Q: How can a binder cover a site where greasy side chains lie among charged ones, when burying the first is favorable and stripping water from the second is costly? The target is a bacterial SUF system NifU family Fe-S cluster assembly protein, and the binder is a 93-residue minibinder.

Target sequence: MMDLKELYRDVILDHNRHPRNFGRIESADRSAQGHNPLCGDELSLFLRMNGTRVEDIRFEARGCAISTASASLMTEAVKGKERAAIRELFEEMHRLLTRHDEVPAASLGKLAALSGVREFPARVKCASLCWHTLNAALDHDAATVSTE

Starting binder: SKKELELYKKVFKEAKEEFLSIKSLPKKYKKEMIKEYYNKLFPDYGDEELYEELVGDLEEDEEEVEMTPEQQDEYDIHMVAMFAYLPTLKANQ

Modelled complex:
Amino acid sequence: MMDLKELYRDVILDHNRHPRNFGRIESADRSAQGHNPLCGDELSLFLRMNGTRVEDIRFEARGCAISTASASLMTEAVKGKERAAIRELFEEMHRLLTRHDEVPAASLGKLAALSGVREFPARVKCASLCWHTLNAALDHDAATVSTE
Amino acid sequence: SKKELELYKKVFKEAKEEFLSIKSLPKKYKKEMIKEYYNKLFPDYGDEELYEELVGDLEEDEEEVEMTPEQQDEYDIHMVAMFAYLPTLKANQ
Repeated sequence: MMDLKELYRDVILDHNRHPRNFGRIESADRSAQGHNPLCGDELSLFLRMNGTRVEDIRFEARGCAISTASASLMTEAVKGKERAAIRELFEEMHRLLTRHDEVPAASLGKLAALSGVREFPARVKCASLCWHTLNAALDHDAATVSTE
Repeated sequence: SKKELELYKKVFKEAKEEFLSIKSLPKKYKKEMIKEYYNKLFPDYGDEELYEELVGDLEEDEEEVEMTPEQQDEYDIHMVAMFAYLPTLKANQ
């Protein structure tokens, strides 16, 4: 019973301490910046595209552990995926962060570790910042978004 | 049901022990975590006997302690992980 909660804690800790895909892409095909004015979270996201596929994705971040871990998990989940698959994943994340008392979809994988965020409204913005930044990067060559 | 209630009590007691074991956090915040977890598992706000059984041994503490950024991160991670997949005891709400 407690094994799942311990696993989720370890996933969040790991992705905060050792973020995947951390850094920049020099001549990125797309980029976006996001910020959360309430807590000061800042995120820069860089994409290399192959058609509609996100071939490479990297980020730099400054902010709380939840925003860093969420961005790390997001980049791991979307790397190598087509826009359509990423859109579906975004919809699943939206449900995870806004719907109470539901089991996370199996397709979310490690992202399910963030399901408890929905119980803390202020942290929902921390977890979602990277996803809104990703949508902006996919829609524009360069963009800036705010969770306000 | 009594079986469902006993299951949720066990879940709460295990979480309480885990929260109390977090050495890096001030007692005030560990008590906050425990009380928030109780309120989520047992949303029947009128059952004082259950609250006293599960939470009543926590000392009232008026420390004015500010968490460091590292402590805040640890607090947030534990809270998010422990509230993942929260079973909800059916109650009149």

A: The starting design relies mostly on its fourth helix, which lies against a largely helical site. All structures and binding outcomes here are computed predictions, not measurements. Each variant carries substitutions in the binder and is built from, and compared with, the incumbent, the best design so far.

Q: Is histidine 78 to glutamate affinity-enhancing, affinity-reducing, or neutral?

A: Affinity-enhancing, by prediction. On the binder's fourth helix, His78 rests against the target's Arg9, whereas Glu78 forms salt bridges with both Arg9 and Lys5. A negative carboxylate probably suits these neighboring positive charges better than a mostly uncharged ring. Binder Ala81 also gains contact with target Lys5. This variant becomes the incumbent.

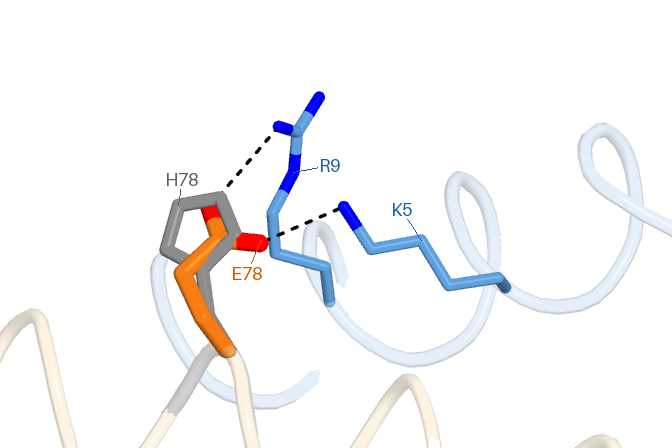
Histidine 78 to glutamate beside target Lys5 and Arg9, with the old side chain gray, the new one orange and target residues blue. These views use one predicted model apiece and draw its polar contacts as dashes; the text counts only contacts that most of the models share.

Q: In which direction does lysine 90 to arginine push binding?

A: Nowhere much, as modeled. Lys90, late in the fourth helix, has no lasting partner. Arg90 forms salt bridges with target Asp101 and Glu119, and binder Lys40 and Leu86 add contacts to that glutamate. The new pairings may only repay the cost of shedding water and immobilizing a flexible side chain. Lys90 stays.

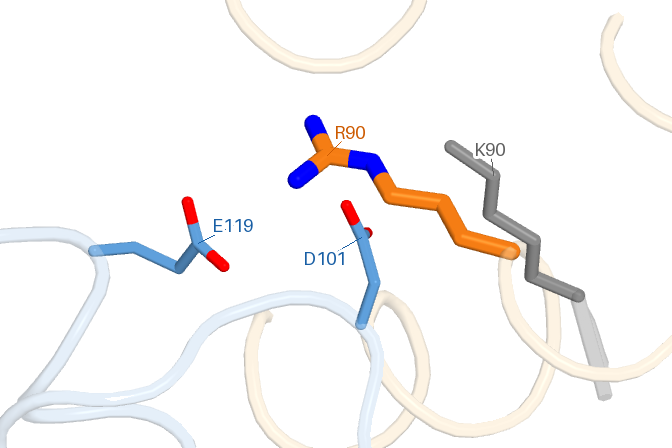
Lysine 90 to arginine, with target Asp101 and Glu119.

Q: Which binds more tightly, the incumbent or a variant with phenylalanine 83 to histidine and leucine 89 to isoleucine?

A: The incumbent is predicted to. His83 lies against target Glu119 and Phe120 just as Phe83 does, and neither residue at 89 holds a contact. Elsewhere, binder Glu78 and Ala81 lose target Lys5, and binder Met82 loses target Met2. A smaller, more polar ring may cover this patch less well, but the substitutions are not tested apart.

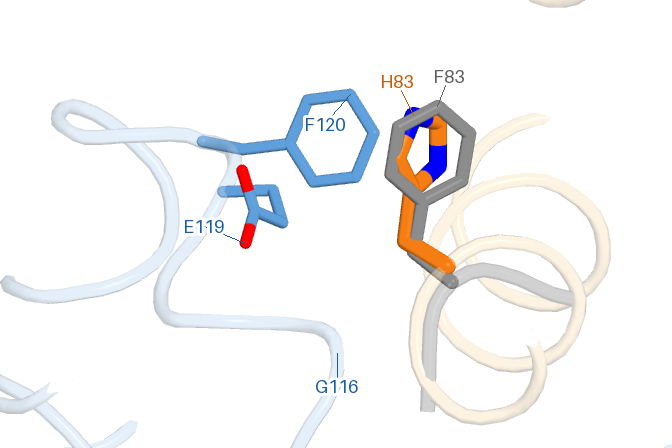
Phenylalanine 83 to histidine, with target Gly116, Glu119 and Phe120.

Q: How would you classify glutamine 72 to glutamate together with aspartate 73 to threonine?

A: As affinity-reducing, in the prediction. Gln72 grazes target Arg123, while Glu72 has no stable contact. Thr73 still touches target Ala65 but lacks the hydrogen bond that Asp73 makes to its backbone. That bond plausibly anchors the early part of the fourth helix, though either substitution could contribute.

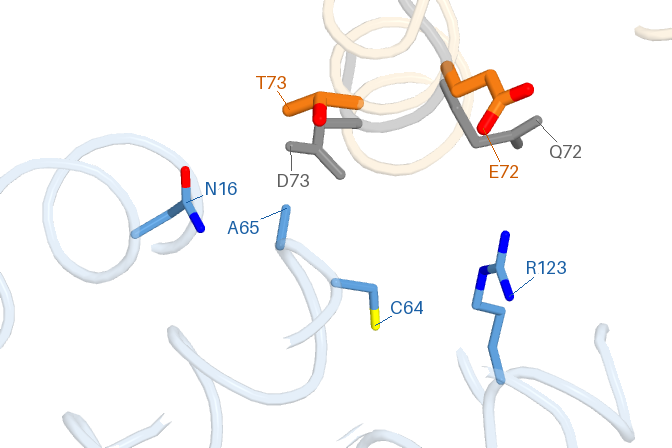
Glutamine 72 to glutamate and aspartate 73 to threonine, with target Asn16, Cys64, Ala65 and Arg123.

Q: Which way does lysine 90 to tyrosine move binding?

A: Predicted binding stays about where it is. Where the lysine has no regular contact, the tyrosine only skims target Asp101, so its ring probably buries too little surface to matter. The incumbent stands.

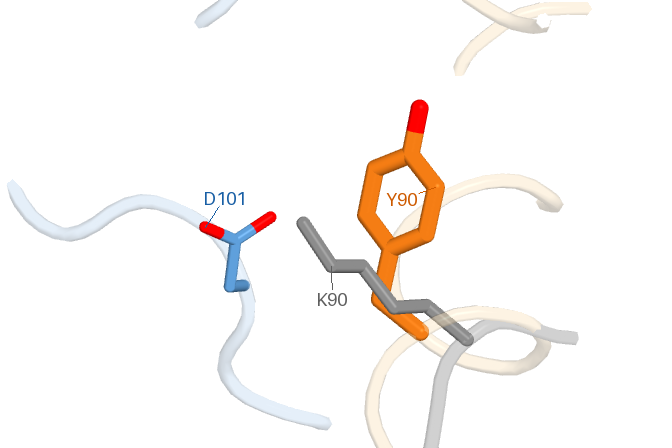
Lysine 90 to tyrosine, with target Asp101.

Q: Compare glutamate 78 to valine plus valine 80 to isoleucine with the incumbent. Which holds the target better?

A: The incumbent, as computed. Val78 touches target Arg9 but cannot form the salt bridges to it and Lys5. Val80 sits among target Ile12, Ile66, Leu114, Gly116 and Val117; the larger Ile80 reaches Phe120 but leaves Ile12 and Leu114. Binder Asp73 also loses its hydrogen bond. Lost charge pairing and a poorer fit may both be involved.

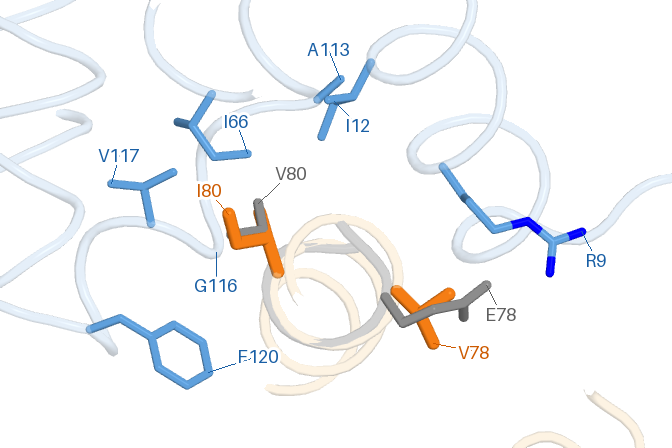
Glutamate 78 to valine and valine 80 to isoleucine, with target Arg9, Ile12, Ile66, Val117 and Phe120.

Q: Does glutamate 78 to glutamine count as enhancing, reducing, or neutral?

A: It reduces predicted affinity. Glutamine has nearly the shape of glutamate without the charge, and the salt bridges to target Lys5 and Arg9 give way to a faint touch on Arg9. Binder Ala81 and Met82 also lose contact with target Lys5 and Met2, respectively. So close a comparison suggests that the charge itself matters.

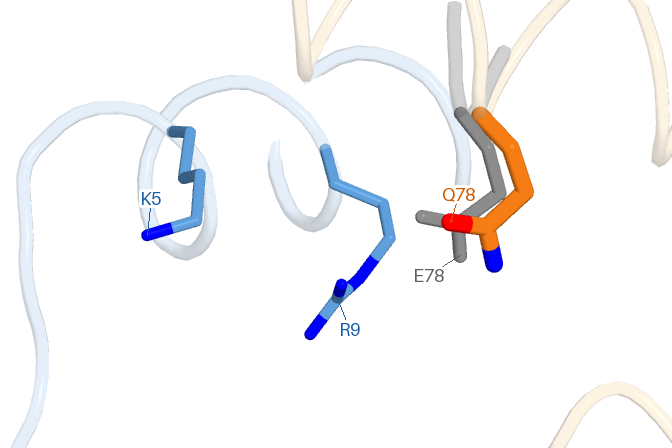
Glutamate 78 to glutamine, with target Lys5 and Arg9.

Q: Where does aspartate 76 to glutamate send binding?

A: Downward, in the model. Both acids pair with target Arg123, but Glu76 gives up the contact with target Ile66, and binder Asp73 loses its backbone bond to target Ala65. The extra methylene seems to disturb how this stretch of helix sits, even with the charge preserved.

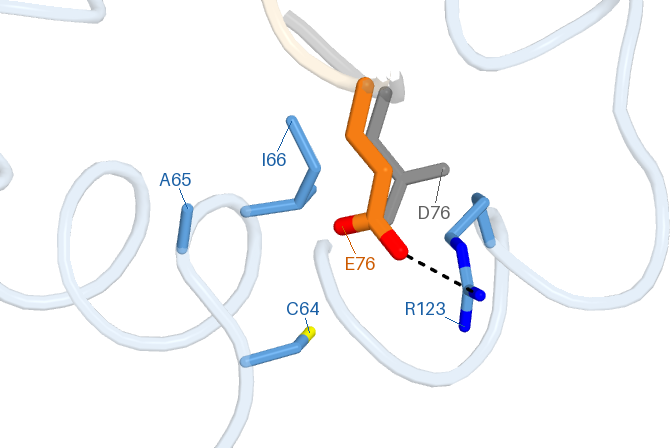
Aspartate 76 to glutamate, with target Cys64, Ala65, Ile66 and Arg123.

Q: Between alanine 84 to leucine and the incumbent, which is the tighter binder?

A: The incumbent, by a large predicted margin. Ala84 fits against target Tyr8. Leu84 also reaches target Leu4 and Lys5, but farther back along the helix, Ile77 loses target Arg9 and Val80 loses target Ile12 and Leu114. The added bulk probably wedges the helix away from the hydrophobic center of the site.

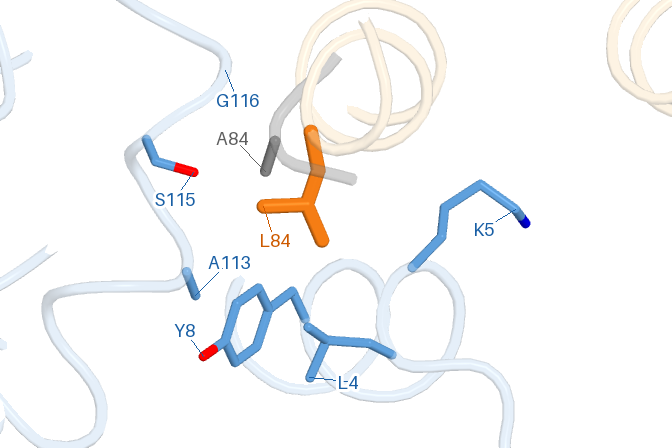
Alanine 84 to leucine, with target Leu4, Lys5, Tyr8, Ala113, Ser115 and Gly116.

Q: What class does glutamine 72 to threonine fall into?

A: Neutral for predicted affinity. The glancing contact with target Arg123 disappears at no evident cost, and the incumbent remains. This hints that position 73 explains the earlier paired loss, although threonine does not test a negative charge at 72.

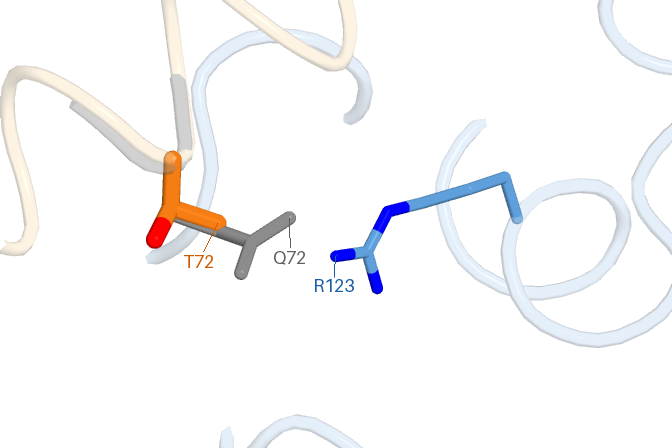
Glutamine 72 to threonine, with target Arg123.

Q: In which direction do glutamate 36 to methionine and threonine 88 to valine take binding?

A: Upward, by prediction. On the second helix, Glu36 hardly reaches target Phe120, while Met36 settles against its ring. On the fourth, Val88 meets target Leu4, where Thr88 has no firm contact. Binder Pro87 also gains target Asp101 and Val103. Both substitutions offer nonpolar surface to nonpolar partners, a likely benefit, though neither can be credited alone. They join Glu78 in the new incumbent.

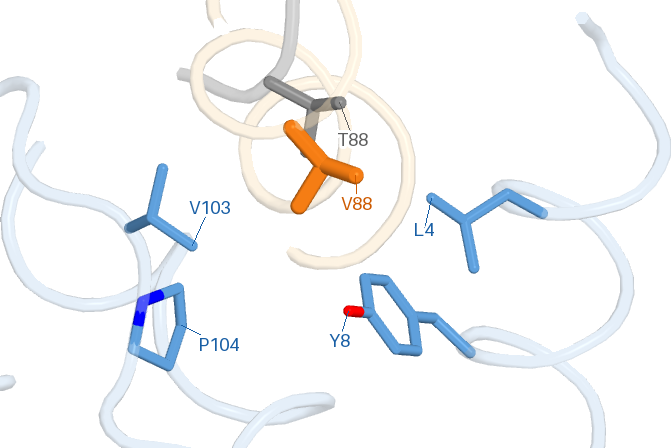
Threonine 88 to valine, with target Leu4, Tyr8, Val103 and Pro104.

Q: Set leucine 86 to methionine against this incumbent. Which binds more tightly?

A: The incumbent is expected to, by far. Neither side chain at 86 keeps a target contact. Binder Lys40 loses its salt bridge to target Asp101 and binder Pro87 loses target Val103, while binder Glu78 gains packing against target Arg9. The effect may be indirect; these shifts do not readily explain its size.

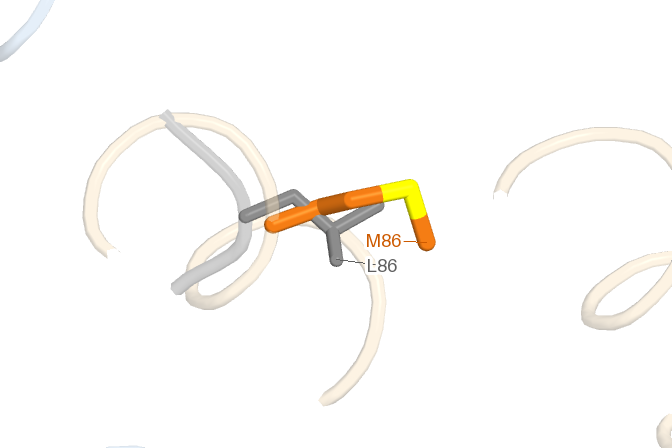
Leucine 86 to methionine, with no target residue near enough to be drawn.

Q: How do you classify glutamate 78 to serine combined with alanine 84 to leucine?

A: As strongly affinity-reducing, in the prediction. The incumbent's Glu78 pairs with target Lys5 and Arg9, and its Ala84 touches target Tyr8 and makes a backbone hydrogen bond to target Ser115. The variant cannot be placed reliably on the target, so its contacts are unknown. The result agrees with the earlier costs of removing the charge at 78 and enlarging 84.

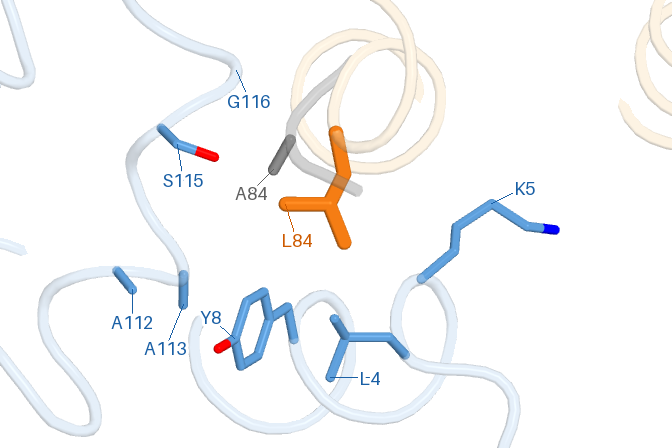
Alanine 84 to leucine, with target Leu4, Lys5, Tyr8, Ala112 and Ser115.

Q: Which way does binding go with glutamate 14 to isoleucine and isoleucine 77 to leucine?

A: Down, as modeled. Position 14, on the first helix, touches target Met2 either way. Ile77 spans target Arg9, Ile12, Leu13 and Ala65, but Leu77 keeps only Ile12 and Leu13. Binder Val80 also loses target Ile12 and Ile66, and binder Ala81 loses target Tyr8. Moving the side chain's branch point may spoil a close fit, though a role for position 14 is not excluded.

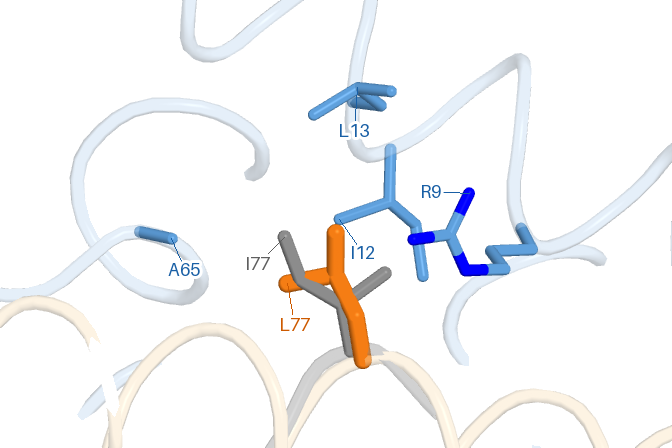
Isoleucine 77 to leucine, with target Arg9, Ile12, Leu13 and Ala65.

Q: Which is tighter, the leucine 7 to alanine variant or the incumbent?

A: The prediction favors the incumbent. Neither residue at this first-helix position engages the target consistently. Binder Pro87 loses target Val103, while binder Ala84 and Tyr85 gain packing against target Ser115 and Met2, respectively. Leu7 might support the binder's own fold, but the contacts leave the cause open.

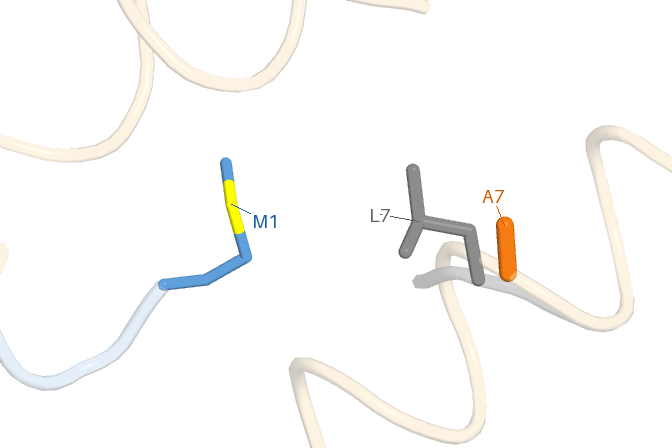
Leucine 7 to alanine, with target Met1.

Q: Is glutamate 18 to tyrosine with methionine 79 to leucine enhancing, reducing, or neutral?

A: Neutral, as computed. Glu18, on the first helix, pairs with target Lys5 but lies near the like charge of target Glu6. Tyr18 instead rests on target Met2 and Lys5 and hydrogen-bonds to the lysine. Leu79 keeps the methionine's contact with target Phe120. Gains and losses may cancel, and neither substitution is kept.

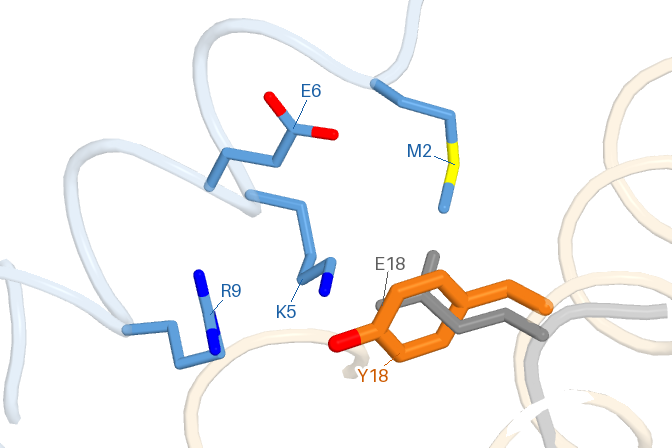
Glutamate 18 to tyrosine, with target Met2, Lys5, Glu6 and Arg9.

Q: In which direction does glutamate 78 to tyrosine push binding?

A: Predicted binding falls. Tyr78 lies against target Arg9, but the salt bridges to it and Lys5 are gone. Binder Glu18 also loses its pairing with target Lys5, and binder Met82 leaves target Met2. An aromatic ring apparently cannot stand in for the negative charge.

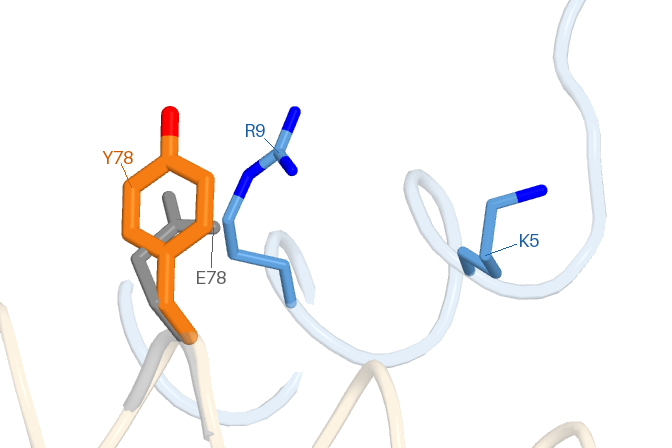
Glutamate 78 to tyrosine, with target Lys5 and Arg9.

Q: Which design comes out best overall?

A: The one carrying histidine 78 to glutamate, glutamate 36 to methionine and threonine 88 to valine. It is predicted to bind far better than the start, and its interface is modeled with confidence.

Final binder: SKKELELYKKVFKEAKEEFLSIKSLPKKYKKEMIKMYYNKLFPDYGDEELYEELVGDLEEDEEEVEMTPEQQDEYDIEMVAMFAYLPVLKANQ

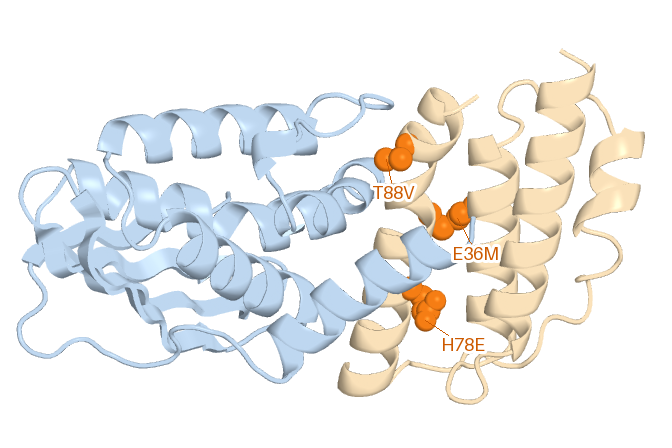
The final complex, with the target pale blue, the binder pale orange and side chains that differ from the start as orange spheres.

Q: What does this target want from a binder?

A: The predictions favor a helix with a closely fitted nonpolar face: Ile77 and Val80 against the target's patch around Ile12, Phe83 against target Phe120, and a small Ala84 against target Tyr8. Met36 and Val88, tested only together, extend that cover at target Phe120 and Leu4. Around this face they favor well-placed acids: Glu78 for target Lys5 and Arg9, the short Asp76 for target Arg123, and probably Asp73 for the backbone of target Ala65.

They disfavor an uncharged residue at binder position 78, bulk at 84 and a longer acid at 76. Reshaping 77, 80 or 83 also looks risky, though that evidence comes from paired substitutions. Added contacts at 90 bring no clear predicted gain, while the binder's Leu7 and Leu86 appear worth keeping even without a lasting hold on the target.